# Reading a Binding Site Through Its Variants: A Minibinder Against a Phytocyanin Domain

The target is a phytocyanin domain-containing protein from Zingiberales, the plant order that includes gingers and bananas. Phytocyanins are plant relatives of the small blue copper proteins. The sequence shown may be one domain of the full protein.

Target sequence: MVEGHSRHVAFFLMAAMGFLSTSAAHHKTHIVGGSYGWRIPNTTTFYQDWADARDFAVGDKIVFLFTTMVQNVVELSSAEDFAACTTNNVIDIHFKGPTILELTAAGQEYYLCNVGLHCEKGQKLSINVSSTPHPDVRLA

The binder is a minibinder of 66 residues, built from helices joined by short loops.

Starting binder sequence: MLSPEQASERIRQIFKQGPLSREARLEIISKMSKQERKQNIEVLGQDFPKSEDKLDFLEELIDAQQ

A model of the two together, with the target as the first chain:
């Protein structure tokens, strides 16, 4: 009884110490639209479908691939601007391709391209950034 | 030190013989300076990598900037 119980406790402690020593935060790099890049999509839901298939966490990077001057990336502060494709309250605007942003705070983030009618044609996405780190796949 | 055109051509030569394994891509990246990685990111990011290999390479370059 005691030996078997001891072994289970020691195994848990060693596994816990192993997990603690290897449970470094994992950060992911998300390339918006994959190989399609950042441009007017073929369907209005293309970028949102891409985003909905992913988990975003604080410390991750989000990457927009485009030719400088042809597209841009506008960071919006409000869902209202995002829905209307308006830029009344802009956090920042990025004109150089590629644009690489670190996700520094949990919550909703909103991005669009404000060139011509690109946003109205679906060149926008909203993501939810989790404060919970990604699991360490190496331990799986 | 490479021009954008020269950097683009070097990237094309890296993938000339077909797809590379993840290990091969990471080894190539590990031999780059920080300046070389930044330049390759800019080139790949503007000359859209159409293949999965080049997209994976770009992602790995950005991760190496960590």
């Amino acid at each position: 009884m005691v030996e078997g119980h001891s072994r289970h406790v020691a195994f848990f402690l060693m596994a816990a110490m192993g997990f603690l020593s290897t449970s470094a935060a994992h950060h992911k790099t998300h390339i918006v639209g994959g190989s399609y890049g950042w441009r007017i999509p073929n369907t209005t839901t293309f970028y949102q479908d891409w985003a909905d298939a992913r988990d975003f966490a604080v410390g991750d990077k989000i990457v927009f691939l485009f030719t400088t001057m042809v597209q841009n990336v506008v960071e919006l502060s409000s869902a209202e601007d995002f829905a209307a494709c308006t830029t009344n309250n802009v956090i920042d605007i990025h004109f150089k391709g590629p644009t690489i942003l670190e996700l520094t705070a949990a919550g909703q983030e909103y991005y669009l391209c404000n060139v011509g009618l690109h946003c109205e044609k679906g060149q926008k996405l909203s993501i939810n950034v989790s404060s919970t780190p990604h699991p360490d796949v190496r331990l799986a | 030190m490479l021009s954008p055109e020269q950097a683009s051509e070097r990237i094309r030569q890296i993938f000339k013989q077909g797809p590379l394994s993840r290990e091969a891509r990471l080894e190539i990246i590990s031999k780059m300076s920080k300046q070389e990685r930044k330049q390759n990111i800019e080139v790949l990011g503007q000359d859209f990598p159409k293949s999965e290999d080049k997209l994976d390479f770009l992602e790995e370059l950005i991760d190496a900037q960590q």

The site on the target combines strands and loops. The strands supply T29, I31, K61, V63 and I100, a mostly nonpolar surface with a lysine at its edge. The loops supply G34 to G37, L65 to T68, and K96 to P98, where backbone and hydroxyl groups offer hydrogen bonds. The binder meets this site with helix 3, helix 4 and the loop between them.

Everything here is computed: both the complexes and the verdicts on binding come from models, and nothing was measured in a laboratory.

Each variant below is compared with the incumbent, the best design so far. The starting design is the first incumbent. Try to answer each question before reading the result.

## 1. Q46E, F48S and K50L

What are three mutations likely to do to binding when made together: Q to E at position 46, at the end of helix 3, and F to S at position 48 and K to L at position 50, in the loop after it?

Result: Likely nothing; predicted binding is about the same, and the starting design stays the incumbent. In the incumbent, the side chain of Q46 hydrogen-bonds to target T68 and to the backbone of G97. E46 keeps T68 but only touches G97. F48 rests against target G37, L65 and F66, whereas S48 keeps L65 and hydrogen-bonds to the backbone of Y36. K50 sits near target R39, a like charge; L50 removes that and pairs backbone to backbone with S35. A fair inference is that polar gains offset lost nonpolar contact, though the three effects can't be separated.

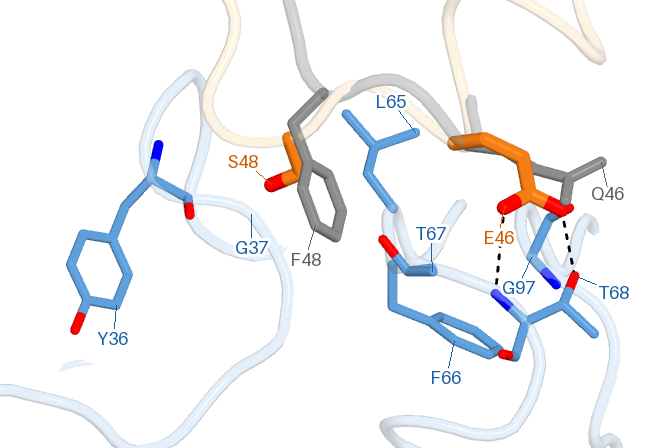
Q46E and F48S near target residues Y36, G37, L65, F66, T67, T68 and G97, with the old side chains in gray, the new ones in orange and the target in blue. Only one of the repeated predictions is pictured each time, with dashes for its possible hydrogen bonds; the discussion ignores those that don't recur across predictions.

## 2. Q35E, F48P and E59F

Does the variant with Q to E at position 35 (helix 3), F to P at position 48 (the loop) and E to F at position 59 (helix 4) enhance binding of the binder to the target?

Result: No, it is predicted to reduce binding, so the incumbent stays. Position 35 has no steady contact with the target before or after. P48 keeps F48's contact with L65 but gives up G37 and F66. F59 touches I31 as well as the T29 that E59 already reached, while neighboring L58 loses I31. Q46 even gains a backbone-to-backbone hydrogen bond with T67. The contacts are mixed and don't explain the decline, and no single mutation can be blamed.

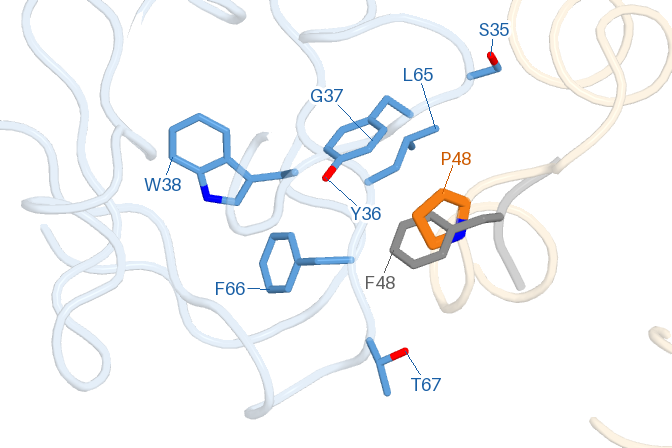
F48P near target residues S35, Y36, G37, W38, L65, F66 and T67.

## 3. G45W, L55T and E59A

How do G to W at position 45 (helix 3), L to T at position 55 and E to A at position 59 (both helix 4) together alter the way the binder recognises the target?

Result: Recognition is predicted to worsen, and the incumbent stays. G45 has no side chain and pairs backbone to backbone with target F66. W45 instead spreads over V63, L65, P98 and I100, and the whole binder shifts. Q46 then loses its hydrogen bonds to T67, T68 and G97. T55 still reaches I31, G34 and S35, as L55 does, and A59 touches T29 and I31. The likely inference is that a large aromatic at position 45 costs more polar contact than it repays, but the mutations came as a set.

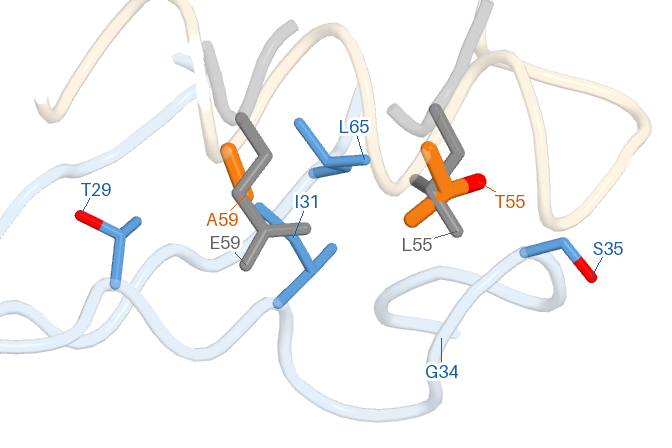
L55T and E59A near target residues T29, I31, G34, S35 and L65.

## 4. I62Y

I need a binder at least as good as the incumbent. Does the variant with I to Y at position 62, on helix 4, clear that bar?

Result: No, it is predicted to fall far short, and the incumbent stays. I62 nestles against target T29, V63 and I100. With Y62 the model no longer settles on a trustworthy placement of the binder, so no new contacts can be read. Tyrosine is larger than isoleucine and carries a hydroxyl, so it may simply not fit this nonpolar spot.

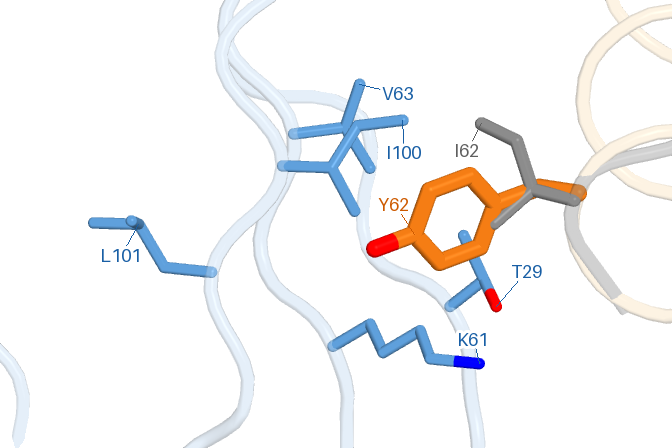
I62Y, laid onto the earlier design's pose, near target residues T29, K61, V63, I100 and L101.

## 5. E42R

Were the binder to carry E to R at position 42, on helix 3, how would it fare against the target relative to the incumbent?

Result: Likely on par with it, so the incumbent stays. E42 makes only a glancing contact with target P98. R42 lies near K96, and two positive charges should repel. Yet the predicted cost is negligible, perhaps because so little depended on this side chain in the starting design.

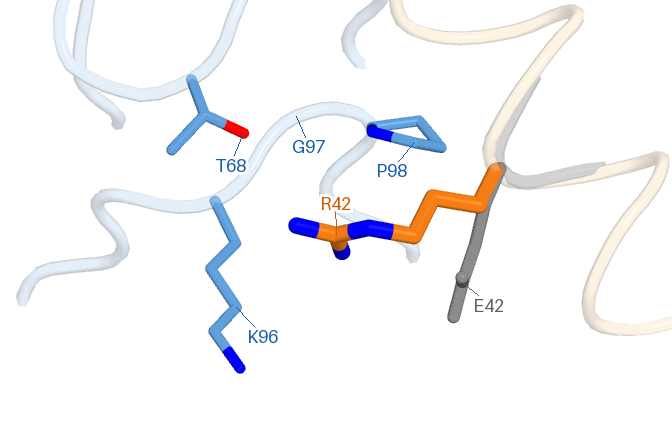
E42R near target residues T68, K96, G97 and P98.

## 6. Q46L

What's Q to L at position 46, at the end of helix 3, likely to do to binding?

Result: Likely diminish it, and by a large margin; the incumbent stays. Q46 hydrogen-bonds through its side chain to T68 and the backbone of G97, and through its own backbone to T67. L46 holds no steady contact with the target at all, and neighboring G45 loses its backbone pairing with F66. Leucine is close to glutamine in size but can't hydrogen-bond through its side chain, so lost polarity is the likely reason. The earlier Q46E, which kept some of these bonds, fits that reading.

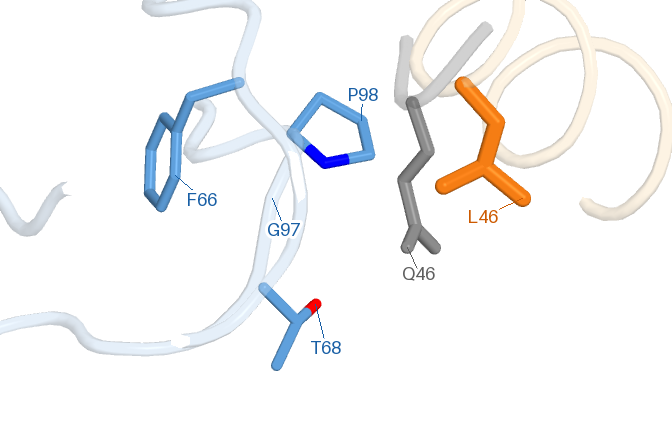
Q46L near target residues F66, T68, G97 and P98.

## 7. G45V, L58K and I62F

Does the variant with G to V at position 45 (helix 3), L to K at position 58 and I to F at position 62 (both helix 4) enhance binding of the binder to the target?

Result: No, it is predicted to reduce binding greatly, and the incumbent stays. The binder's position can't be modelled reliably, so only the old contacts are informative. G45 pairs with the F66 backbone, L58 lies against I31 and L65, and I62 covers T29, V63 and I100. Placing a charged lysine among nonpolar residues is a plausible problem, but any of the three mutations could be responsible.

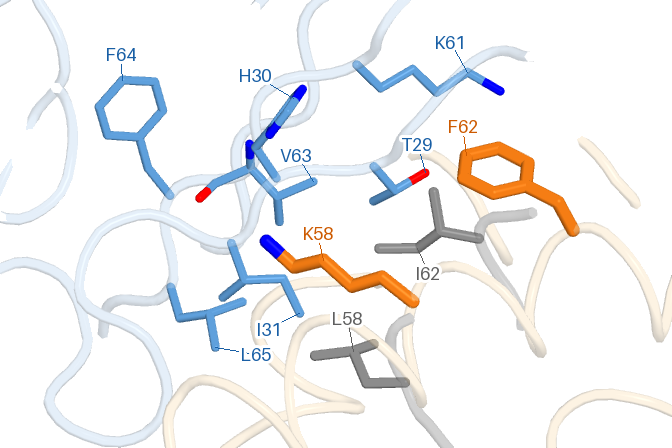
L58K and I62F, laid onto the earlier design's pose, near target residues T29, H30, I31, K61, V63, F64 and L65.

## 8. L55W

How does L to W at position 55, on helix 4, alter the way the binder recognises the target?

Result: Recognition is predicted to worsen sharply, and the incumbent stays. L55 sits against target I31, G34 and S35. With W55 there is no dependable modelled interface to inspect. Tryptophan is nonpolar enough for the spot but much bulkier than leucine, so size is the likelier objection.

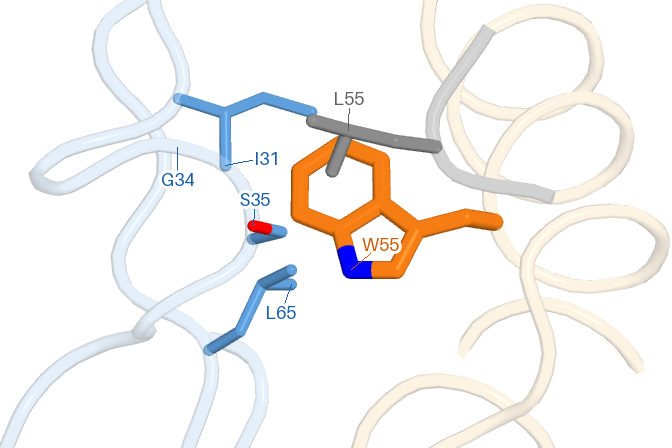
L55W near target residues I31, G34, S35 and L65.

## 9. L55G

I need a binder at least as good as the incumbent. Does the variant with L to G at position 55 clear that bar?

Result: No, it is predicted to fall far short, and the incumbent stays. Where L55 covers I31, G34 and S35, G55 leaves only a trace of contact with I31. F48 picks up target R39, which evidently doesn't compensate. Glycine has no side chain to fill the space, so the likely cost is lost nonpolar contact.

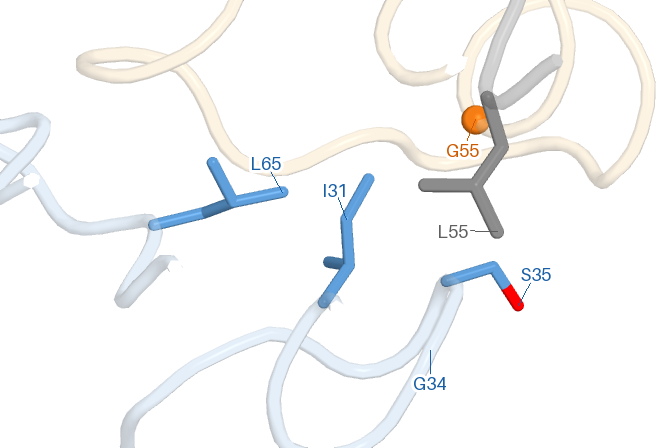
L55G near target residues I31, G34, S35 and L65.

## 10. F48P

Were the binder to carry F to P at position 48, in the loop, with no other mutation, how would it fare against the target relative to the incumbent?

Result: Likely better than the incumbent, so F48P is carried forward in the new incumbent. P48 keeps L65 but releases G37 and F66. Q46 gains a backbone-to-backbone hydrogen bond with T67, though it no longer rests on G97, and P49 leaves L65. The inference is that a smaller nonpolar residue suffices here. The same mutation sat in the weaker variant 2, which suggests that its companions there, Q35E and E59F, were harmful singly or together.

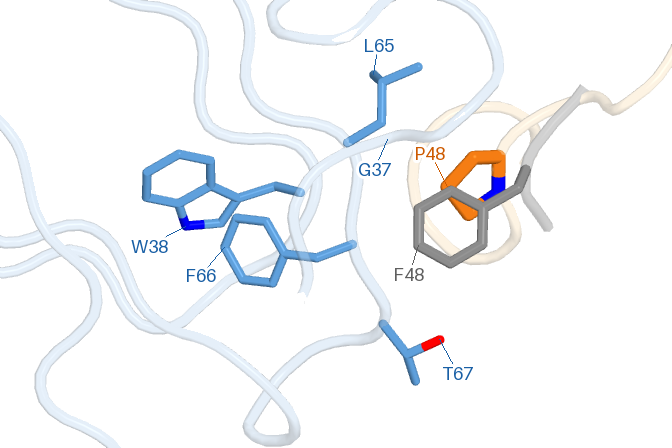
F48P near target residues G37, W38, L65, F66 and T67.

## 11. G45T

What's G to T at position 45, on helix 3, likely to do to binding in the new incumbent?

Result: Likely diminish it, by a large margin; the F48P design stays the incumbent. T45 gains contact with target L65 and P98, but the backbone pairing of G45 with F66 disappears. So do both of Q46's backbone hydrogen bonds to T67, and a salt bridge between E42 and K96. Even a modest side chain probably takes up space that the close backbone pairing needs.

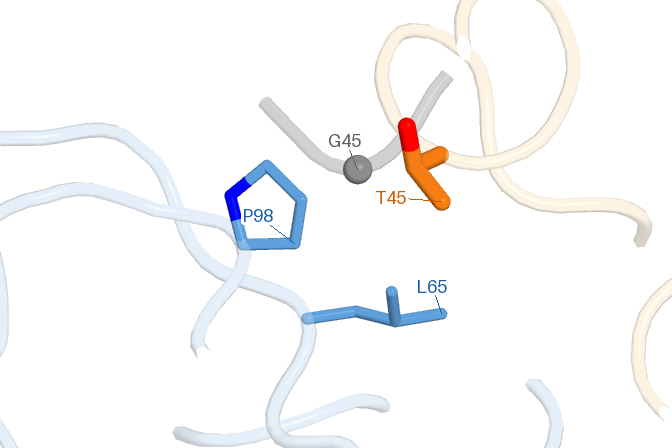
G45T near target residues L65 and P98.

## 12. G45V

Does the G to V variant at position 45 enhance binding of the binder to the target?

Result: No, it is predicted to reduce binding greatly, and the incumbent stays. No reliable arrangement emerges for V45, so the loss of the G45 pairing with F66 can only be presumed. Valine is close to threonine in size but lacks its hydroxyl. Since both fare badly, bulk rather than polarity is the likely fault.

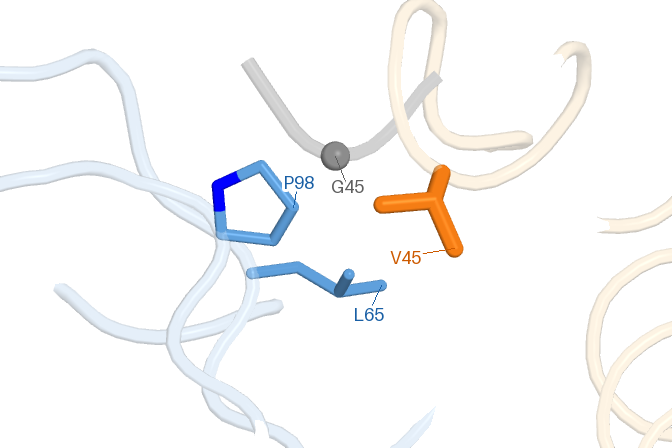
G45V near target residues L65 and P98.

## 13. A7I, D47S and E59A

How do A to I at position 7 (helix 1), D to S at position 47 (the loop) and E to A at position 59 (helix 4) together alter the way the binder recognises the target?

Result: Recognition is predicted to improve, and all three mutations join F48P in the new incumbent. Positions 7 and 47 have no steady contact with the target before or after. E59 touches T29, while A59 only grazes T29 and I31. The visible gain is at P48, which now also meets S35 and Y36. The contacts don't show which mutation brings the improvement.

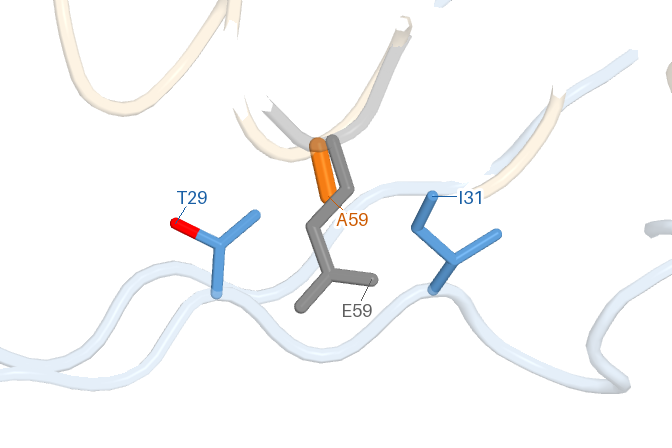
E59A near target residues T29 and I31.

## 14. G45F, P48R and I62S

I need a binder at least as good as the incumbent. Does the variant with G to F at position 45 (helix 3), P to R at position 48 (the loop) and I to S at position 62 (helix 4) clear that bar?

Result: No, it is predicted to fall far short, and the incumbent stays. The model finds no stable answer for how this variant would sit. At stake are the G45 pairing with F66, the contacts of P48 with S35, Y36, G37 and L65, and those of I62 with T29, V63 and I100. Bulk at 45, charge at 48 and polarity at 62 are each plausible faults, but their shares are unknown.

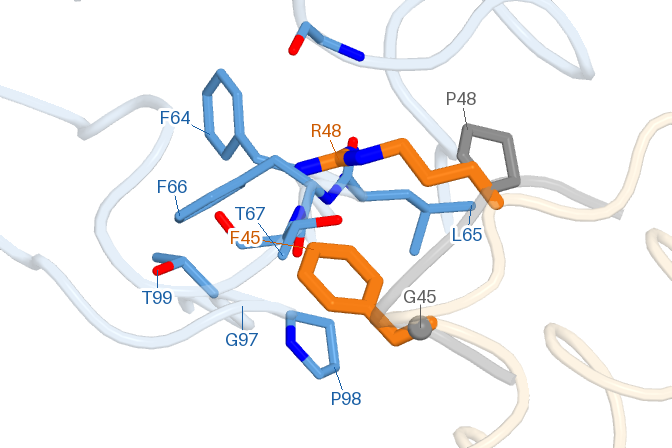
G45F and P48R, laid onto the earlier design's pose, near target residues W38, F64, L65, F66, T67, G97, P98 and T99.

## 15. I41T

Were the binder to carry I to T at position 41, on helix 3, how would it fare against the target relative to the incumbent?

Result: Likely much worse, so the incumbent stays. I41 only brushes target P98 and I100, and with T41 the predicted complex loses its definition. Threonine is smaller and more polar than isoleucine, but contacts this slight don't explain so large a drop.

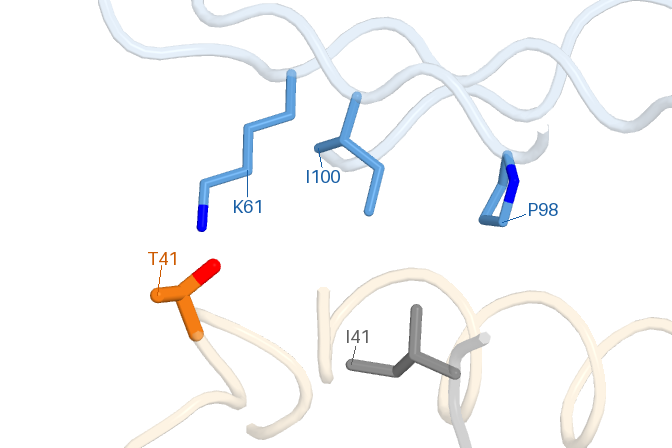
I41T, laid onto the earlier design's pose, near target residues K61, P98 and I100.

## 16. I7A, P48F and A59E

What are I to A at position 7, P to F at position 48 and A to E at position 59 likely to do to binding? Together they restore the starting residues at those positions, while S47 remains.

Result: Likely diminish it, and the incumbent stays. F48 turns to target R39 and F66, giving up P48's contacts with S35, Y36, G37 and L65. Q46 loses its backbone-to-backbone bond with T67. E59 rests on I31, and position 7 still has no steady contact. The larger F48 probably fits this loop less well, in line with F48P alone, but the other two reversions may contribute.

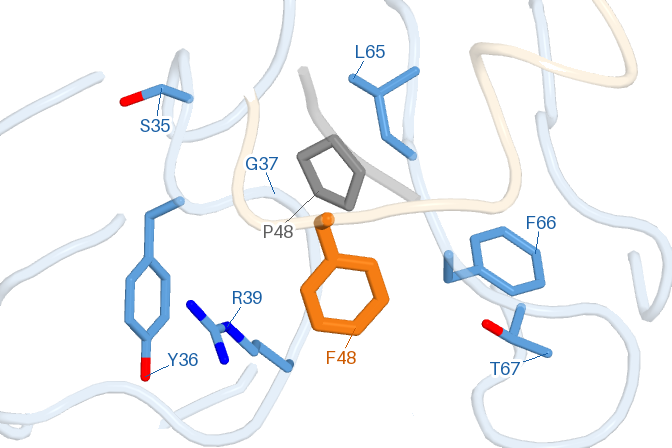
P48F near target residues S35, Y36, G37, R39, L65, F66 and T67.

## 17. I41S, Q46Y and D63E

Does the variant with I to S at position 41, Q to Y at position 46 (both helix 3) and D to E at position 63 (helix 4) enhance binding of the binder to the target?

Result: No, it is predicted to reduce binding greatly, and the incumbent stays. The modelled interface is too uncertain to read. In the incumbent, the side chain of Q46 hydrogen-bonds to T68 and to the backbone of T68 and G97, and D63 hydrogen-bonds to T29. Tyrosine is much larger than glutamine and may not keep those bonds, but the three mutations can't be told apart.

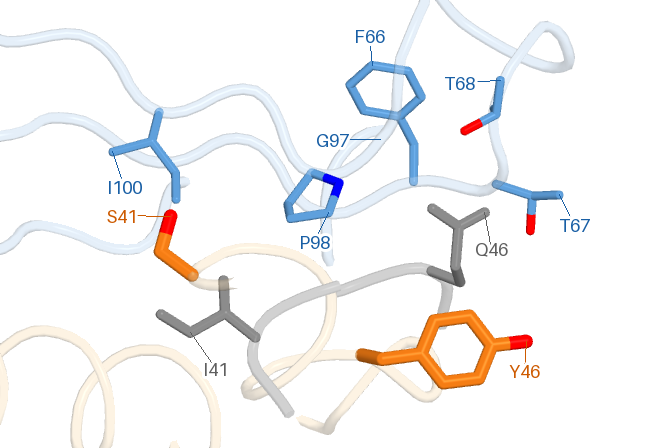
I41S and Q46Y, laid onto the earlier design's pose, near target residues F66, T67, T68, G97, P98 and I100.

## The best design

The overall best is the incumbent from variant 13, carrying A7I, D47S, F48P and E59A. It is predicted to bind far better than the starting design.

Final binder sequence: MLSPEQISERIRQIFKQGPLSREARLEIISKMSKQERKQNIEVLGQSPPKSEDKLDFLAELIDAQQ

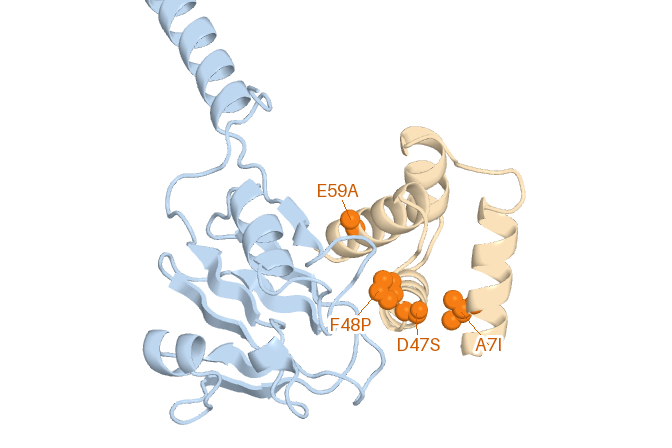
The whole final complex, with the target in pale blue, the binder in pale orange and the side chains that differ from the start as orange spheres.

## What this target wants from a binder

The predictions favor a binder that treats the site as two neighboring surfaces. Against the target's loops, binder position 45 should stay glycine: threonine and valine each fail alone, and the larger residues appear only in losing sets. Position 46 needs a polar side chain that can hydrogen-bond with T68 and G97. Glutamine serves, glutamate is tolerated in one combination, and leucine fails.

At position 48, compact proline is favored over phenylalanine. Serine held level in a set, while arginine appeared only in a failing one. An acid at 42 can pair with K96, but this is a light preference, since arginine cost little in the starting design.

Against the strands, helix 4 should present nonpolar side chains of moderate size. Leucine at 55 is favored over both tryptophan and glycine, and isoleucine at 62 over tyrosine. Leucine at 58 covers I31 and L65, and lysine there was tried only in a failing set. D63 adds a hydrogen bond to T29, though its importance was never isolated. I41 is best left alone, even though its contacts don't say why.

What to avoid, then, is bulk at 45, a purely nonpolar side chain at 46, and oversized or missing side chains at 55. The gains from positions 7, 47 and 59 came as a group, so they are best kept together until each is tested alone.